Tuning a minibinder against an archaeal DUF4130 protein

The surface this binder covers is an exposed stretch of β-strand and the helix beside it, a mix of greasy side chains and charged ones, mostly positive. It belongs to a DUF4130 domain-containing protein from a Candidatus Woesearchaeota archaeon. Every structure and binding outcome here is a computer prediction, with nothing measured.

Target: MLIDRHKDFDPQLLAELSRQSEAEIKSCTTKEARKYYNMRRAVGNCLHKAKSFTRFQINKRGILSASIEPEHRIEDLLVRWFYNRFPMYSIVIESKRGCFVCEKGRIWKDKRKMDVVIASLERKKKKDSILSELSNDENLWNEFYDSQYIEKRRNLKLFLKNVPKKFHHWDGMDKERNYLGNRSLLEF

Starting binder, 66 residues: NPLTIEELAQRALFKFFPDVEGYDATATNVSKDGDEYFVSAEITDPDGDEYERFKWVTEEELAAMA

Predicted complex (target, then binder):
């Protein structure tokens, strides 16, 4: 399955493997079996690196955005993985292959550039009266965030890109640490 | 001849992606991804904007769509 995400994937490889015995494939005694496992490992390593090194910018509408250059076609898996980790946010990951988005559990590849997609998502969130009202009241967001506390929110800072030093000790971030993450990232 | 999983996915496309019901949509990929099936489709909305939708479904979810 992962092998079809390899940049050099050729369906003929799977066709050749289907003609080989299970014992030949499991023992890696053929060039095709070795190529298959090497390609699968390469895709897995590409995805693992992307999970570890992707860094997001965040805006006040709760959109996490990043640009990456993965060797293999792993952006759909990556956007799903980050959304499962940060389900309160919209996730936008751009590469040469397109702009991959997850919002409210929906995953798509958009043909528009990341800045256009982010602007579209911001307009949609502004029209959503619940989110618009919450983002206009910092105290309401703090109260909502406290009632919905999830320990995984503490780790978001590990994935943020280049937060200016003046925002590292911004009063809202200090309150978040003191109240176990009760400061919403939407306050940025 | 029984239908392939791909042909079944095309016929059930709007069960996979109800948010695009009535749009111009073509299933583009159905494949097993671990314990799940990866399903994708190319979509053209009524305004002519094109995008690709994705979903992972379990075998139990597939059976429930039958």
């Amino acid at each position: 399955m992962l092998i079809d995400r390899h940049k050099d994937f050729d369906p003929q490889l799977l066709a050749e493997l289907s003609r080989q015995s299970e014992a030949e494939i499991k023992s890696c005694t053929t060039k095709e079996a070795r190529k298959y496992y090497n390609m699968r490992r390469a895709v897995g390593n590409c995805l693992h690196k992307a999970k570890s090194f992707t860094r997001f910018q965040i805006n006040k509408r709760g959109i996490l955005s990043a640009s990456i250059e993965p060797e293999h076609r792993i952006e759909d898996l990556l956007v799903r993985w980050f959304y499962n980790r940060f389900p309160m946010y919209s996730i936008v990951i751009e590469s040469k292959r397109g702009c991959f988005v997850c919002e409210k559990g929906r995953i798509w590849k958009d043909k528009r550039k990341m800045d256009v997609v982010i602007a579209s998502l911001e307009r949609k969130k502004k029209k959503d009266s619940i989110l618009s009202e919450l983002s206009n009241d910092e105290n309401l967001w703090n109260e909502f965030y406290d009632s919905q506390y999830i320990e995984k929110r503490r780790n978001l800072k590990l994935f943020l890109k280049n937060v200016p030093k003046k925002f590292h000790h911004w009063d809202g971030m200090d309150k978040e640490r003191n109240y176990l993450g009760n400061r919403s990232l939407l306050e940025f | 001849n029984p239908l392939t999983i791909e042909e079944l996915a095309q016929r059930a496309l709007f069960k996979f992606f109800p948010d695009v019901e009535g749009y111009d949509a073509t299933a583009t990929n159905v494949s097993k991804d671990g314990d799940e099936y990866f399903v994708s489709a190319e979509i053209t909305d009524p305004d002519g904007d094109e995008y690709e939708r994705f979903k992972w479904v379990t075998e139990e979810e597939l059976a429930a769509m039958a």

The binder's fourth strand pairs with the target's strand, Glu52 and Phe54 making backbone hydrogen bonds to target Lys109 and Ile107. Nearby, binder Trp56 rests on the target's helix. Each step mutates the parent, meaning the best design so far.

1. We begin with glutamine in place of Glu36, which forms a salt bridge with target Arg80, and tryptophan in place of Arg53, which lies against target Arg106 and hydrogen-bonds to the Ile107 backbone. The pair is expected to weaken binding greatly. No reliable pose emerges, so lost charge and added bulk are both suspects. The parent stays.

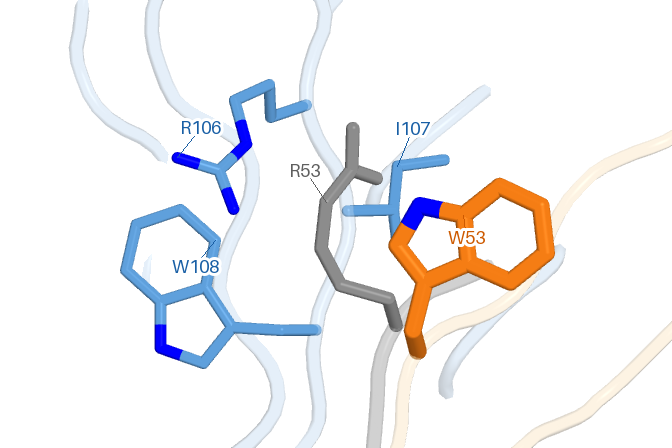
Tryptophan in place of Arg53 near target Arg106, Ile107 and Trp108, with the old side chain gray, the new one orange and the target's residues blue. Dashes in these pictures mark polar contacts in a single prediction; only those that persist from model to model count as bonds in the text.

2. Phenylalanine goes in place of Tyr51, which rests on target Trp108. The predicted binding is far looser than the parent's, and the mutation is dropped. Only a hydroxyl is removed, but with no trustworthy pose the contacts cannot say why it matters.

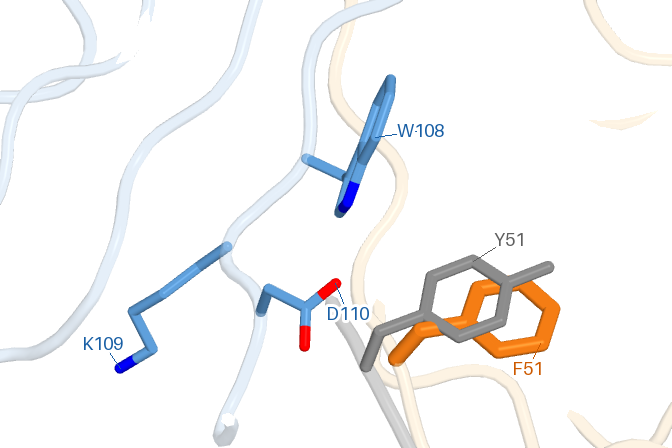
Phenylalanine in place of Tyr51, laid onto the earlier design's pose, near target Trp108, Lys109 and Asp110.

3. Next is arginine in place of Phe38, a third-strand residue that grazes target Arg5 and Asp76. The modeled complex suggests much tighter binding, and this becomes the parent. Arg38 forms a salt bridge with Asp76, which seems to outweigh both the like charge of nearby Arg5 and the loss of binder Arg53's hydrogen bond.

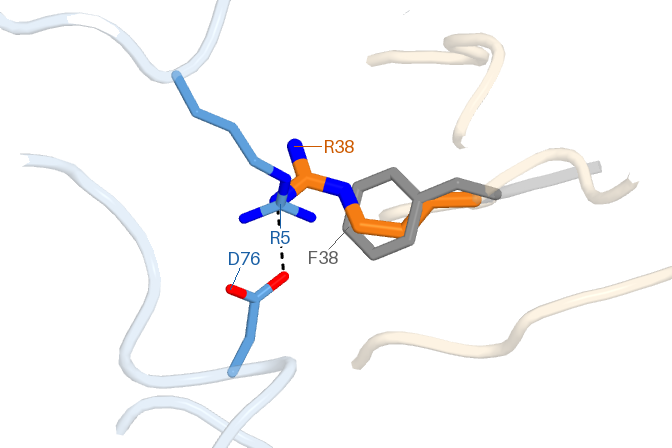
Arginine in place of Phe38, with target Arg5 and Asp76.

4. This step puts asparagine in place of Ser31, which has no lasting target contact, and tyrosine in place of Glu36, the partner of target Arg80. Together they are expected to weaken binding, so neither is kept. Neither new residue holds onto the target. The lost salt bridge is the likelier cause, though it is not tested alone.

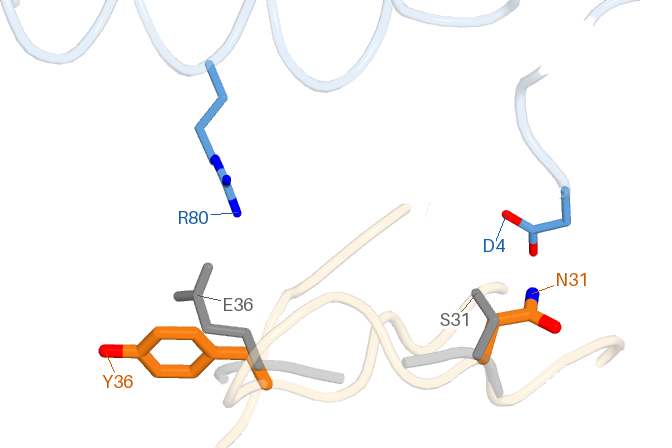
Tyrosine in place of Glu36 and asparagine in place of Ser31, with target Asp4 and Arg80.

5. Leucine goes in place of Lys32, a second-strand residue with no steady hold on the target. Predicted binding is on par with the parent, which stays. Leu32 settles against target Leu2 and binder Arg53 regains its hydrogen bond, but these apparently add little.

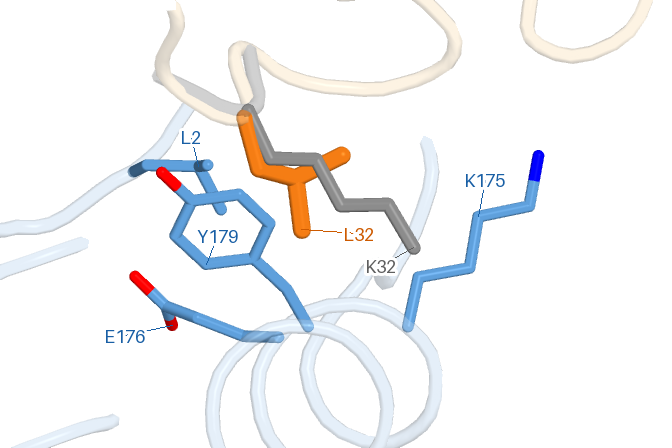
Leucine in place of Lys32, with the old binder laid onto the new pose, near target Leu2, Lys175, Glu176 and Tyr179.

6. Now comes lysine in place of Arg53, which leans on target Arg106. The model suggests looser binding, and arginine stays. Lys53 only brushes Arg106, Ile107 and Trp108. Since the charge is unchanged, poorer packing is a plausible reason.

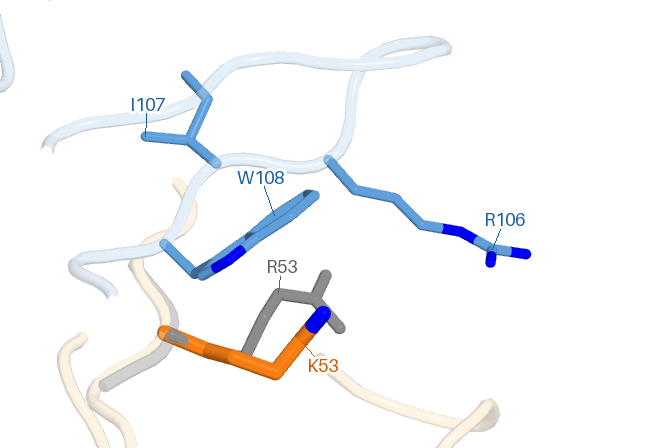
Lysine in place of Arg53, with target Arg106, Ile107 and Trp108.

7. Arginine goes in place of Lys32, still without a steady partner, and isoleucine in place of Phe54, which touches target Asp76, Phe100, Ile107, Trp108 and Lys109. The pair is expected to improve binding and becomes the parent. Arg32 just skims target Met1. Ile54 keeps the backbone hydrogen bond and packs only on Ile107, while binder Arg53 recovers its own bond to that residue. Either mutation could be responsible.

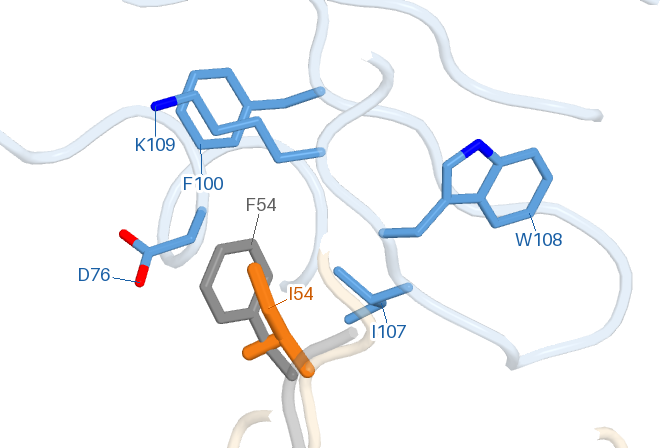
Isoleucine in place of Phe54, with target Asp76, Phe100, Ile107, Trp108 and Lys109.

8. Phenylalanine returns in place of Ile54, which sits on target Ile107. Binding is computed to be looser, so isoleucine stays. The ring regains its broad contacts, yet with Arg32 unchanged, the comparison favors the smaller residue. Isoleucine branches close to the backbone and suits β-strands, which may help the two strands pair.

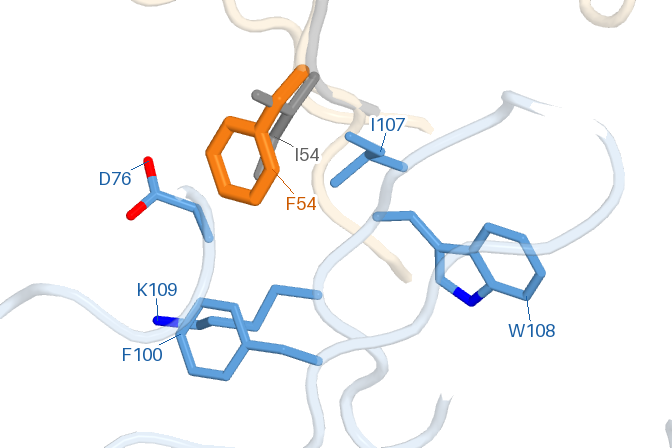
Phenylalanine in place of Ile54, with target Asp76, Phe100, Ile107, Trp108 and Lys109.

9. Glutamate goes in place of Phe17, a loop residue without steady target contact, along with phenylalanine in place of Ile54, the neighbor of target Ile107. The modeled complex suggests much looser binding, and both are dropped. Glu17 lies against target Arg106, binder Asp19 gains a salt bridge there, and Phe54 spreads out as before. The loss exceeds that of Phe54 alone, so removing Phe17 may disturb the binder's own packing.

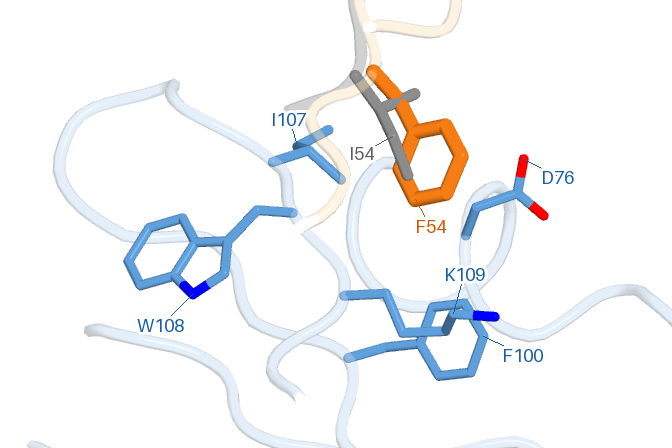
Phenylalanine in place of Ile54, beside target Phe100, Ile107 and Trp108.

10. Leucine goes in place of Gln10, in the first helix with no lasting target contact, and phenylalanine in place of Ile54, over target Ile107. This is expected to weaken binding, and the parent stands. Leu10 finds no partner, and the familiar Phe54 ring could account for the result by itself.

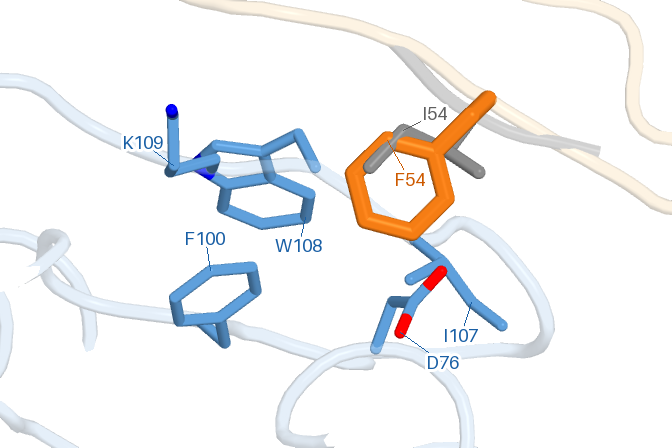
Phenylalanine in place of Ile54, near target Asp76, Ile107 and Lys109.

11. Here we have leucine in place of Val20, which has no steady target contact from the second helix, and phenylalanine in place of Ile54, against target Ile107. Predicted binding is far looser, so neither is kept. Leu20 gains no contact, binder Arg53 loses its hydrogen bond, and Asp19 bridges to target Arg106. Beyond the cost of Phe54, the larger leucine may crowd the binder's fold.

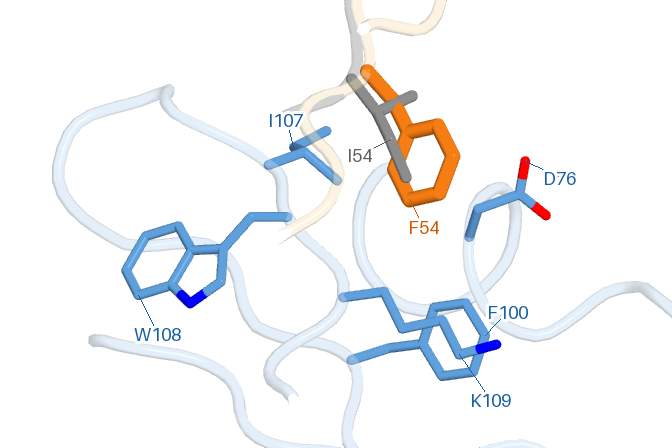
Phenylalanine in place of Ile54, among target Asp76, Phe100 and Ile107.

12. Valine goes in place of Arg38, the partner of target Asp76, and leucine in place of Arg53, which touches target Arg106 and the Ile107 backbone. The model suggests much looser binding, and the parent stays. Both new residues make only glancing contact, and binder Asp33 loses a salt bridge to target Arg5. Giving up the Asp76 bridge is a likely cost, in keeping with step 3.

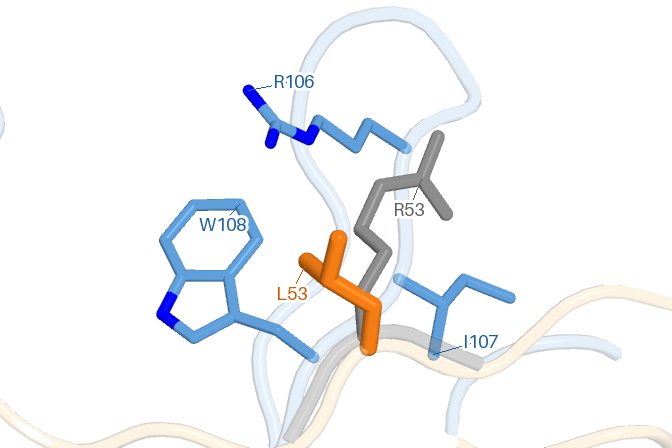
Leucine in place of Arg53, with target Arg106, Ile107 and Trp108.

13. Leucine in place of Arg53, on target Arg106 and Ile107, is paired with phenylalanine in place of Ile54, also on Ile107. They are expected to weaken binding and are dropped. Leu53 packs on target Trp108 instead, and Phe54 resumes its wide contacts. The loss resembles that of Phe54 alone, so leucine may cost little.

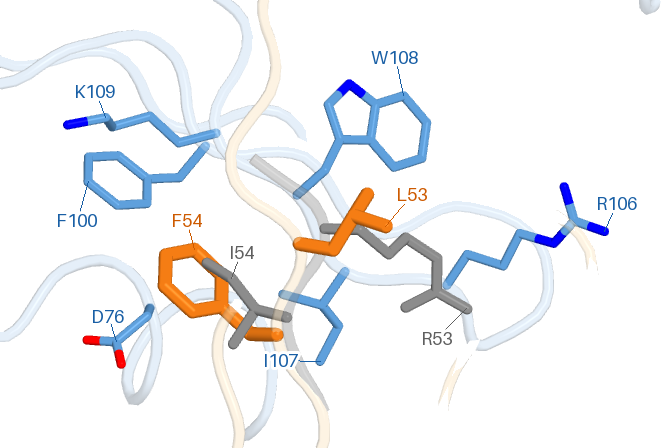
Phenylalanine in place of Ile54 and leucine in place of Arg53, with target Phe100, Arg106, Ile107 and Trp108.

14. Leucine goes in place of Glu50, which forms a salt bridge with target Lys111, and glycine in place of Arg53, which contacts target Arg106 and Ile107. Computed binding is far looser, and the parent remains. Leu50 hardly reaches Lys111, and Gly53 only skims Ile107 and Trp108. The lost bridge, the lost packing and glycine's flexibility within a strand could all contribute.

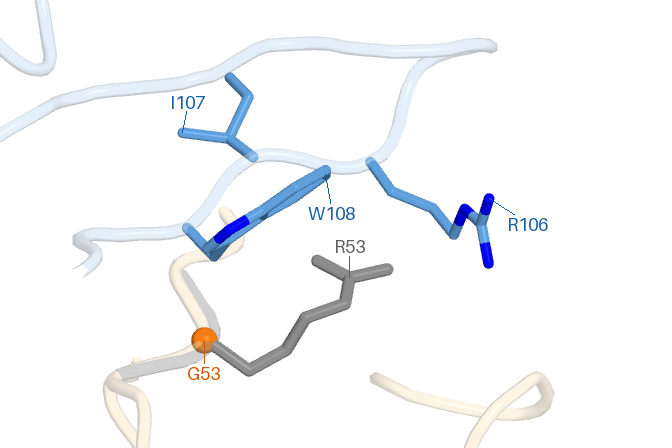
Glycine in place of Arg53, with target Arg106, Ile107 and Trp108.

15. Tyrosine goes in place of Phe16, a first-helix residue with no steady target contact, and leucine in place of Arg53, beside target Arg106 and Ile107. The modeled complex suggests tighter binding, and both are kept. Tyr16 makes no lasting contact, but binder Leu53 and Phe17 pack on Arg106 while Asp19 forms a salt bridge with it. Removing a positive neighbor may suit Arg106, though leucine also appears in weaker variants and neither mutation is tested alone.

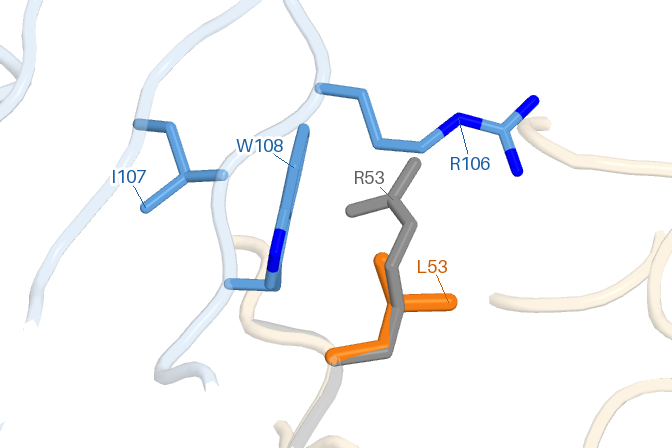
Leucine in place of Arg53, beside target Arg106, Ile107 and Trp108.

The best design overall comes from step 15 and carries Tyr16, Arg32, Arg38, Leu53 and Ile54. It is predicted to bind far better than the start, with a confidently modeled interface.

Final binder: NPLTIEELAQRALFKYFPDVEGYDATATNVSRDGDEYRVSAEITDPDGDEYELIKWVTEEELAAMA

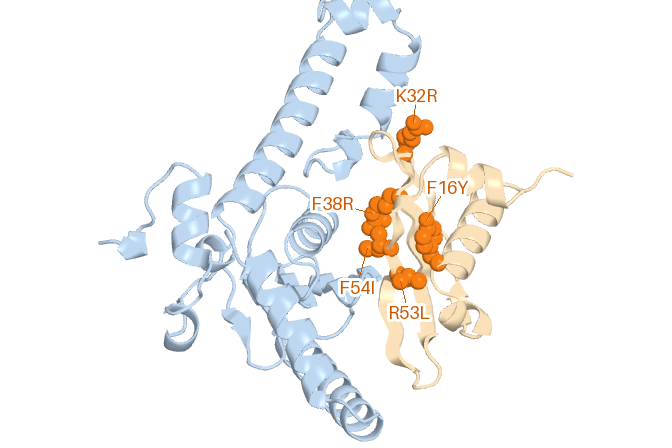
The whole final complex, with the target pale blue, the binder pale orange and side chains that differ from the start as orange spheres.

The predictions favor a binder that pairs with the target's strand through positions 52 and 54, with isoleucine rather than phenylalanine at 54. They favor tyrosine at 51 on target Trp108 and a side chain at 53 that packs on target Arg106, such as leucine when Tyr16 is present. Binder Trp56, never varied, covers target Asp76, Leu77, Arg80 and Ile107.

Around this center they favor matching charges, most clearly arginine at 38 for target Asp76. Binder Asp19, Asp33, Glu36 and Asp49 meet target Arg106, Arg5, Arg80 and Arg112 respectively, and Glu50 lies against Lys111. The predictions argue against phenylalanine at 51 and lysine at 53. On the weaker evidence of paired mutations, they also advise against removing the acids at 36 and 50, putting glycine or tryptophan at 53, or placing glutamate at 17 or leucine at 20.